User: The target is a DUF2218 domain-containing protein from Gammaproteobacteria: MTLSATAHVVTATPARYINRLCKHFAHRVPVSHDEQQGRIEFDLGLGLLRAEGDGLTLAVESATPEGLERLKEIVGSHFVRVAWQEELDLEWSA

The starting binder is a nanobody: DVQLQASGGGSVQAGGSLRLSCVASQNIDILTPMGWYRQVPGSQRERVALIAGDKTDYAGSVEGRFTISRDNAKNSIYLQMNNLKPEDSAVYYCRAKTSRTYWGQGTQVTVSS

The predicted pose of the binder on its target:
Amino acid sequence: MTLSATAHVVTATPARYINRLCKHFAHRVPVSHDEQQGRIEFDLGLGLLRAEGDGLTLAVESATPEGLERLKEIVGSHFVRVAWQEELDLEWSA
Amino acid sequence: DVQLQASGGGSVQAGGSLRLSCVASQNIDILTPMGWYRQVPGSQRERVALIAGDKTDYAGSVEGRFTISRDNAKNSIYLQMNNLKPEDSAVYYCRAKTSRTYWGQGTQVTVSS
């Protein structure tokens, strides 16, 4: 069974964040992306980025609760580093 | 989880200086955004200064007077506040932002005329 969690962030520049996050991980794991979405294939599962609505949706998927929490940390912490000047808090659905 | 301990507040006359310190309970990656915020009663917490890696950012009202810095060996950030004005009086909070946001307890700064 696959566990998942999502977080949505309001931003005018979702494509910029997709590009920056995906390029960061591309040297370590398989990644594909364009201006609308990104897919990052971690050993622990999947990271997904999607430009939608008024911003960016981040999603993570894993087979285990431990993997899911780890992916939230990996993806979330790198996102906030890229977006360090934004006043935002990530709120994960699960 | 990360605990942040802010200290260094106090009372000074206008024109004086104070240095605030914020110590994290564990090692925090140098690229993790950290910063100082302040709040007066009845108002929202406002950003004062941010640091992430080699980059810093300051509120316009404190630029040139305040300096944020980091000592990674001590898991600490600092705020050097020079030429203090009465309008700088507030409770100052430190913040660290990983996949979650962590706040320290506030430290009071009071600047008298």

Where do they meet?

Model: The site spans a helical stretch of the target, Glu69 to Ala83, and the loop from Trp84 to Trp92. Numbering is sequential along each chain, with no antibody scheme; residues named from 69 to 92 are the target's, and all others the binder's. All structures and outcomes here are computed, with no experimental support.

The binder's CDR1 lies against Arg81, CDR2 gathers around Trp84, and CDR3 reaches from Glu73 to Asp89. Framework residues Tyr37 and Arg47 hold Glu87.

User: Is Ala52→Leu + Arg95→Lys predicted to improve on the starting design?

Model: Yes, it is a predicted improvement. In CDR2, Ala52 touches only Trp84, while the longer leucine also reaches Arg81. In CDR3, Lys95 keeps arginine's salt bridge to Glu87 and adds Asp89. Fuller packing and better charge pairing could both contribute. This design becomes the current lead.

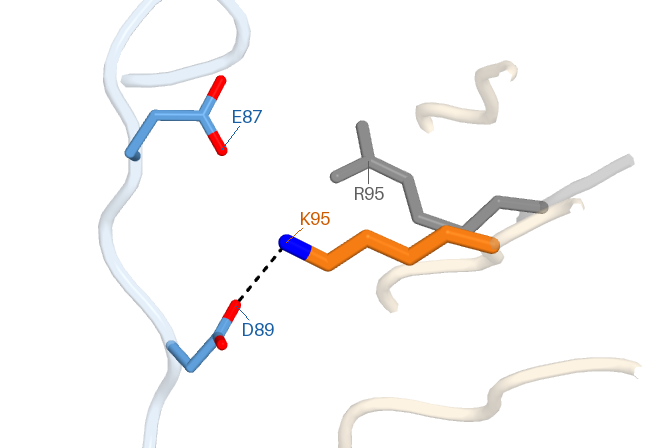
Arg95→Lys beside target Glu87 and Asp89, with the old side chain gray, the new one orange and target residues blue. Only one of the repeated predictions is pictured each time, with dashes for its possible hydrogen bonds; some don't hold up in repeat predictions, and the text doesn't count them.

User: Would Asp57→Glu + Thr98→Gln + Ser99→Tyr make a stronger or weaker candidate?

Model: Stronger, the model suggests. In CDR3, Ser99 hydrogen-bonds to Glu73 and touches Gly76. Tyrosine lies along Glu69, Lys72, Glu73 and Gly76 and hydrogen-bonds to Glu69 instead; glycine's lack of a side chain plausibly leaves room for the ring. Position 98 stays peripheral. In CDR2, the longer Glu57 adds a hydrogen bond to Gln85. Although Asp29 loses its salt bridge to Arg81, all three swaps carry forward.

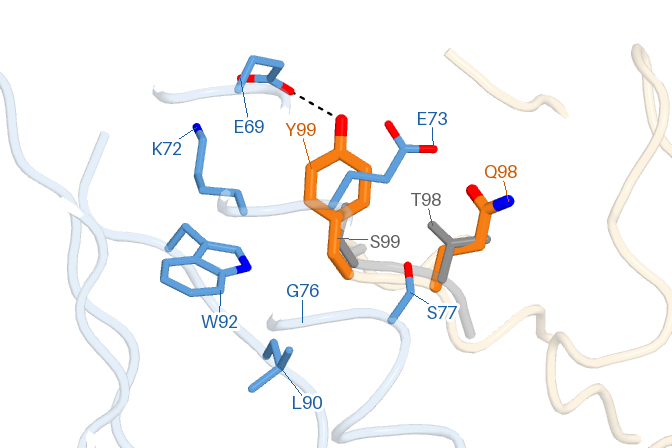
Ser99→Tyr and Thr98→Gln near target Glu69, Lys72, Glu73 and Gly76.

User: True or false: Leu31→Lys + Thr32→Leu changes predicted binding very little.

Model: False; predicted binding improves. CDR1 trades contacts: position 31 lets go of Arg81, while position 32, previously without a lasting partner, now rests on Ser77. Leu50 also gains contact with Gln85. Leucine may cover the helix better than threonine, though its share is uncertain. Both swaps join the current lead.

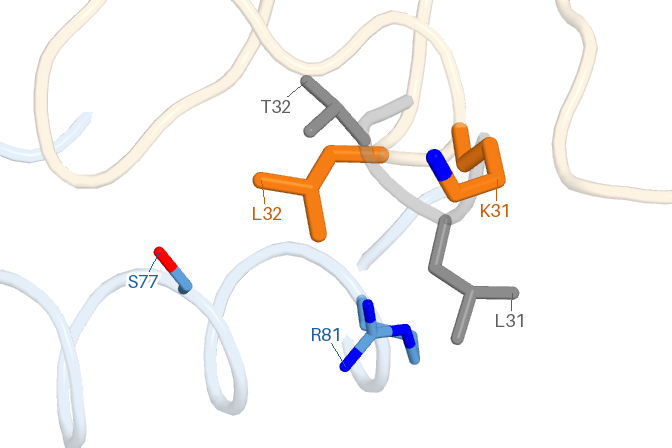
Thr32→Leu and Leu31→Lys near target Ser77 and Arg81.

User: Is Leu52→Ile + Lys95→Arg + Tyr99→Ala expected to beat the current lead?

Model: No, it is a large predicted step backward, with no reliable binding pose. Alanine removes the ring lying along the helix, while the other swaps alter the packing at Arg81 and the pairing with Asp89. Any of these could matter, and none is kept.

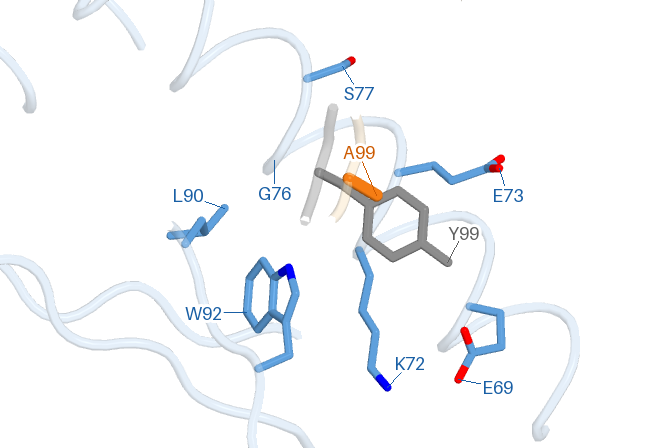
Tyr99→Ala near target Glu69, Lys72, Glu73 and Gly76.

User: Does Leu52→Tyr + Tyr99→Ser give a stronger or weaker candidate?

Model: Much weaker, by prediction, and the model cannot place it confidently. Tyrosine may crowd leucine's spot by Arg81 and Trp84. Serine is compatible with the starting pose but cannot span the helix as tyrosine does.

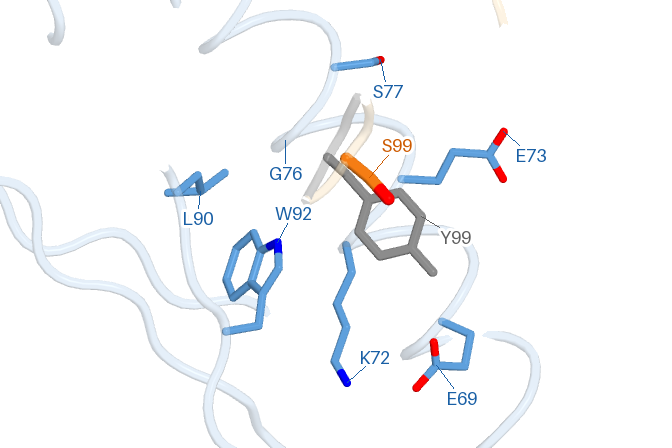
Tyr99→Ser near target Glu69, Lys72, Glu73 and Gly76.

User: True or false: Leu32→Pro + Leu52→Ala makes little predicted difference.

Model: False; predicted binding deteriorates sharply, and no dependable pose emerges. The starting design accommodates Ala52, so suspicion leans toward proline, which replaces the leucine on Ser77 and may constrain CDR1 next to Pro33.

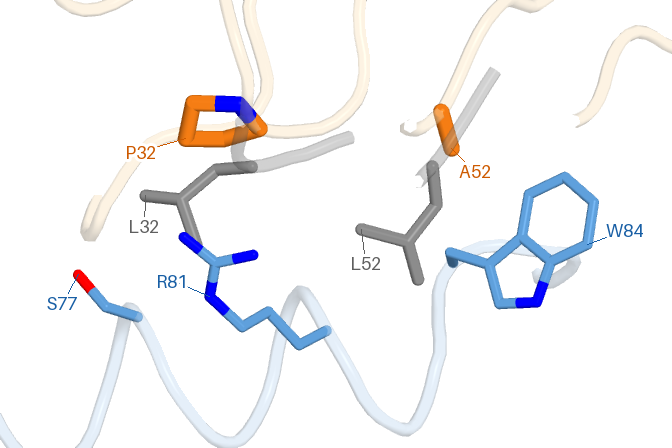
Leu52→Ala and Leu32→Pro near target Ser77, Arg81 and Trp84.

User: Is Lys97→Leu + Tyr99→Ser a predicted improvement?

Model: No, a major setback in the model. In the current lead, CDR3's Lys97 lies against Val80 and hydrogen-bonds to the backbone of Ala83 and Glu86. Leucine touches Val80 and Leu88 but cannot make those bonds. Ser99 retains only its backbone bond to Trp92, and Tyr37 loses Glu87. New bonds to the target's Leu88 and Leu90 backbone apparently do not compensate.

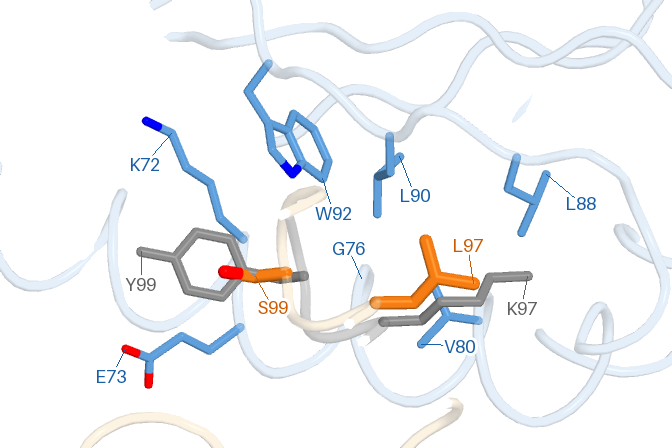
Tyr99→Ser and Lys97→Leu near target Gly76, Val80, Leu88 and Trp92.

User: Would Pro33→Phe + Leu52→Met + Lys55→Tyr be stronger or weaker?

Model: Far weaker, it seems from the prediction, which finds no convincing pose. All three original residues touch Trp84, and CDR1's Pro33 also fits against Val80 and Arg81. Two added rings may overfill this area.

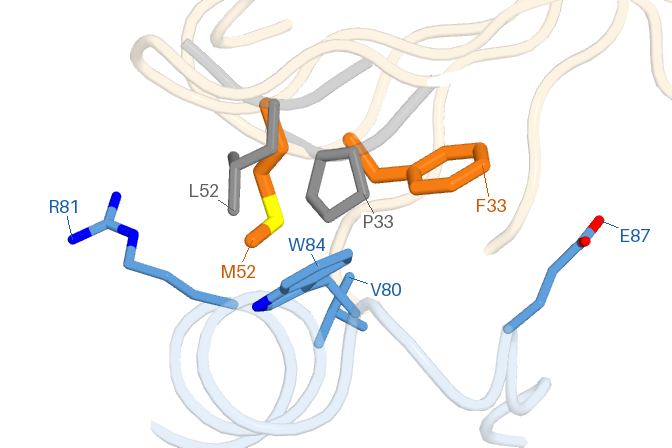
Pro33→Phe and Leu52→Met near target Val80, Arg81 and Trp84.

User: True or false: Ile51→Met + Leu52→Ile + Lys97→Trp leaves predicted binding much as it is.

Model: False; it falls steeply in the model. Trp97 spreads over Gly76, Ser77, Val80, Leu90 and Trp92, but lysine's bonds disappear and the binder shifts. Ile52 loses Trp84, position 51 loses its faint touch there, and Asp29 ends up near the like-charged Glu73. The large ring may gain its contacts by displacing the rest.

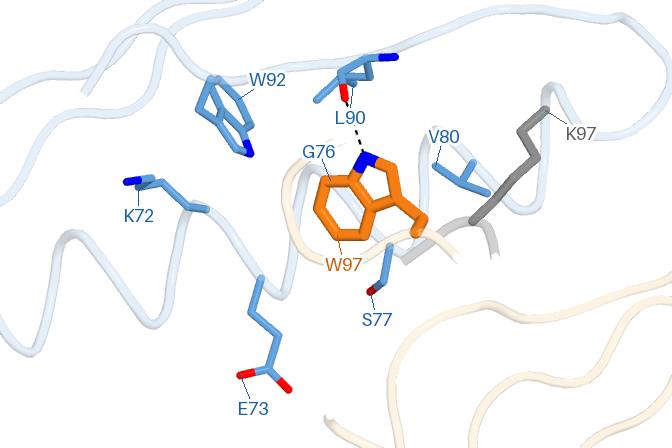
Lys97→Trp near target Gly76, Ser77, Val80, Leu90 and Trp92.

User: Is Lys97→Tyr + Thr101→Tyr predicted to do better than the current lead?

Model: No, much worse. Tyr97 touches Gly76, Val80 and Leu90 without lysine's backbone bonds, and CDR3's position 101 moves from Asp89 to Val80 and Leu88. Lys95 loses Asp89 and Tyr99 loses Glu69, so the added aromatic packing seems to cost useful polar contacts.

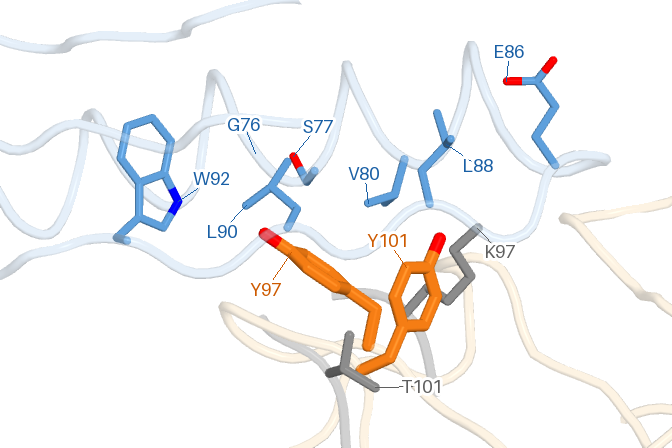
Lys97→Tyr and Thr101→Tyr near target Gly76, Val80, Leu88 and Leu90.

User: Is Leu32→Phe + Lys95→His a stronger or weaker candidate?

Model: Considerably weaker in the prediction, with no trustworthy pose. Histidine is shorter than lysine and mostly neutral, a poor match for Glu87 and Asp89. Phenylalanine may also be too bulky beside Ser77.

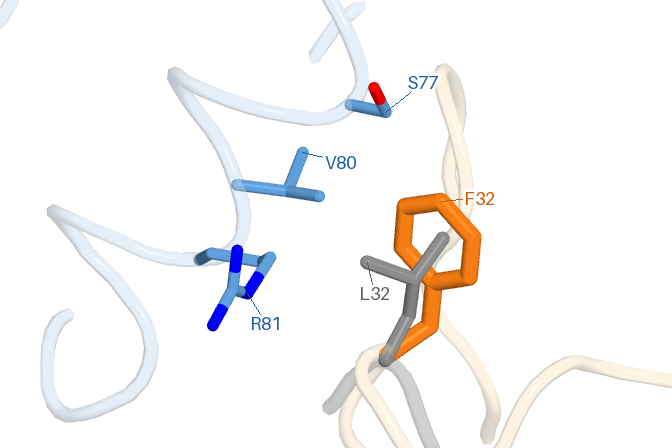
Leu32→Phe near target Ser77, Val80 and Arg81.

User: True or false: Leu52→Phe + Thr56→Ile + Tyr99→Gln barely alters predicted binding.

Model: False; predicted binding drops heavily. Phe52 keeps Trp84 but loses Arg81, and CDR2's position 56 no longer grazes Trp84. Gln99 finds hydrogen bonds to Lys72, Leu90 and Trp92 but gives up Glu69 and Glu73. Pro33 also comes off Val80, Arg81 and Trp84, which may be the costlier loss.

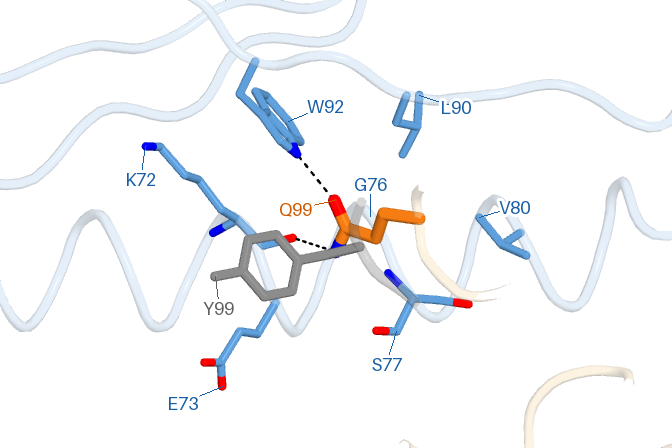
Tyr99→Gln near target Lys72, Gly76, Leu90 and Trp92.

User: Does the model rate Leu50→Val + Glu57→Ser as an improvement?

Model: No, a step backward. Both shorter CDR2 side chains touch Trp84, but neither reaches Gln85. Losing Leu50's packing and Glu57's hydrogen bond there probably explains the decline.

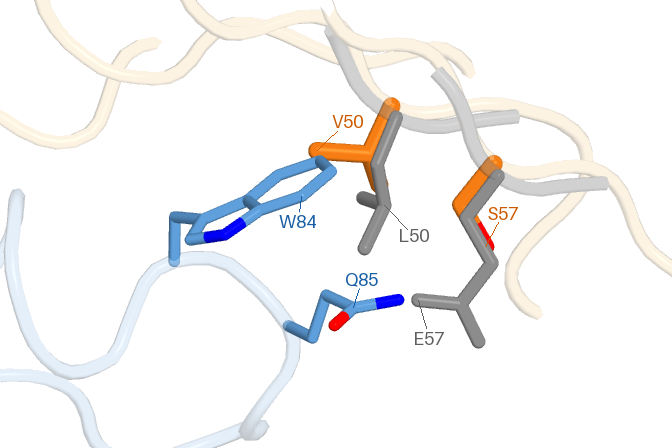
Glu57→Ser and Leu50→Val near target Trp84 and Gln85.

User: Would Leu50→Ile + Leu52→Ala + Lys97→Gln be stronger or weaker?

Model: Neither; it is predicted to be about equivalent. Ile50 and Ala52 keep Trp84 but lose Gln85 and Arg81, respectively. Gln97 touches Val80 and Leu88 without lysine's backbone bonds, and Lys95 loses Asp89. CDR1 may compensate, as Asp29 regains its salt bridge to Arg81 and Leu32 reaches Val80 and Arg81. The current lead stays.

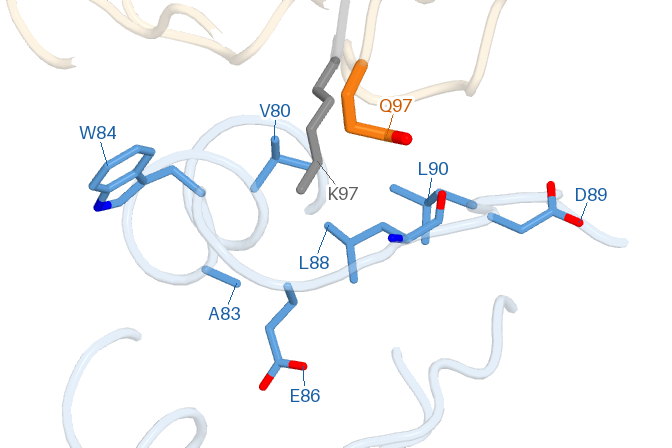
Lys97→Gln near target Val80, Ala83, Glu86 and Leu88.

User: True or false: Pro33→Ser + Thr56→Leu has little effect on predicted binding.

Model: False; it is computed to be far poorer, with no settled pose. Thr56 only brushes Trp84, so the likelier cause is replacing proline's rigid, nonpolar ring at Val80, Arg81 and Trp84 with a small polar group.

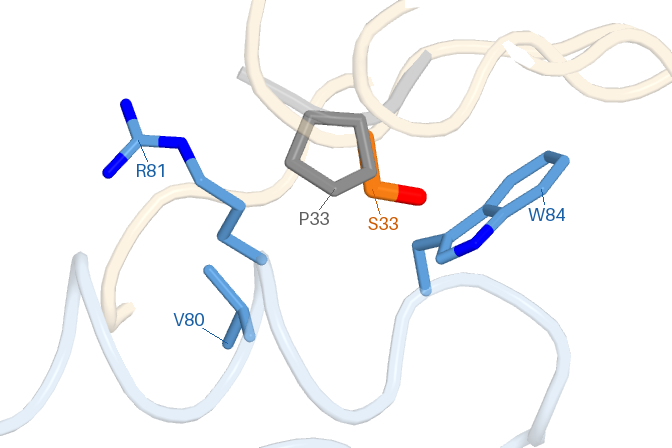
Pro33→Ser, laid onto the current lead's pose, near target Val80, Arg81 and Trp84.

User: Is Leu52→Arg + Thr56→Asn + Lys95→Arg predicted to be an advance?

Model: No, a large predicted retreat, and its placement is uncertain. Arg52 would put a positive charge beside the target's Arg81. Arg95 pairs only with Glu87 in the starting design, and position 56 is marginal. Repulsion is plausible, but there are no contacts to confirm it.

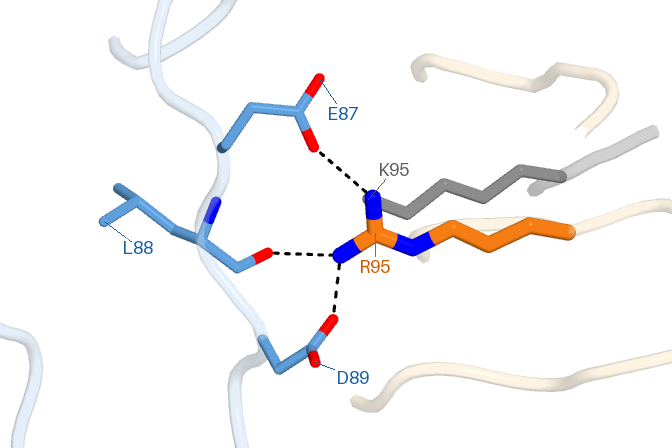
Lys95→Arg near target Glu87, Leu88 and Asp89.

User: Would Leu50→His + Glu57→Thr be a stronger or weaker candidate?

Model: Much weaker, as modelled, without a credible pose. Histidine puts a polar ring where leucine meets Trp84 and Gln85, and threonine is probably too short for glutamate's bond to Gln85.

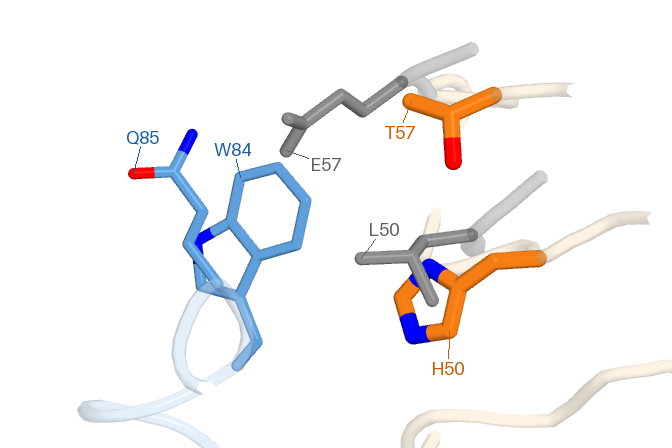
Leu50→His and Glu57→Thr near target Trp84 and Gln85.

User: Which design comes out best overall?

Model: The one carrying Leu31→Lys + Thr32→Leu + Ala52→Leu + Asp57→Glu + Arg95→Lys + Thr98→Gln + Ser99→Tyr. It is predicted to bind far better than the start, with a confidently modelled interface.

Its sequence is: DVQLQASGGGSVQAGGSLRLSCVASQNIDIKLPMGWYRQVPGSQRERVALILGDKTEYAGSVEGRFTISRDNAKNSIYLQMNNLKPEDSAVYYCKAKQYRTYWGQGTQVTVSS

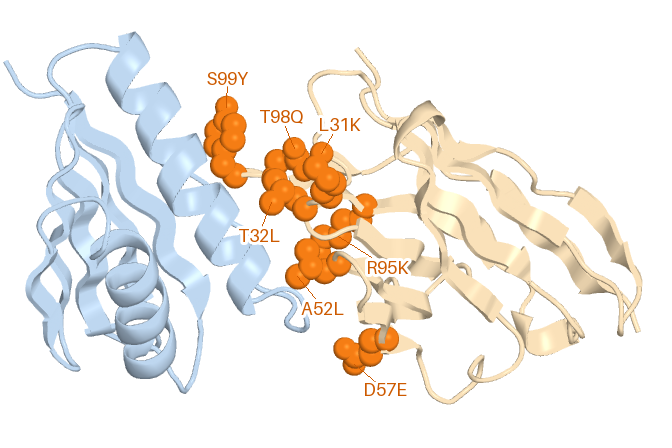
The whole final complex, with the target pale blue, the binder pale orange and side chains that differ from the start as orange spheres.

User: What does this target want from a binder?

Model: The predictions favor compact nonpolar side chains along the target's Ser77, Val80, Arg81 and Trp84: Leu32, Pro33, Leu50 and Leu52, though alanine at 52 can be accommodated. They favor Tyr99 along the helix from Glu69 to Gly76, and Glu57 reaching Gln85. The acidic loop suits Lys95 between Glu87 and Asp89, supported by Tyr37 and Arg47. Position 97 suits a long polar side chain, lysine or perhaps glutamine.

Because the swaps come in groups, individual roles remain inferences. Still, the predictions argue against rings at 32, 50, 52 or 97, replacing Pro33 or Tyr99, losing the reach to Gln85, and placing like charges near Arg81 or Glu73.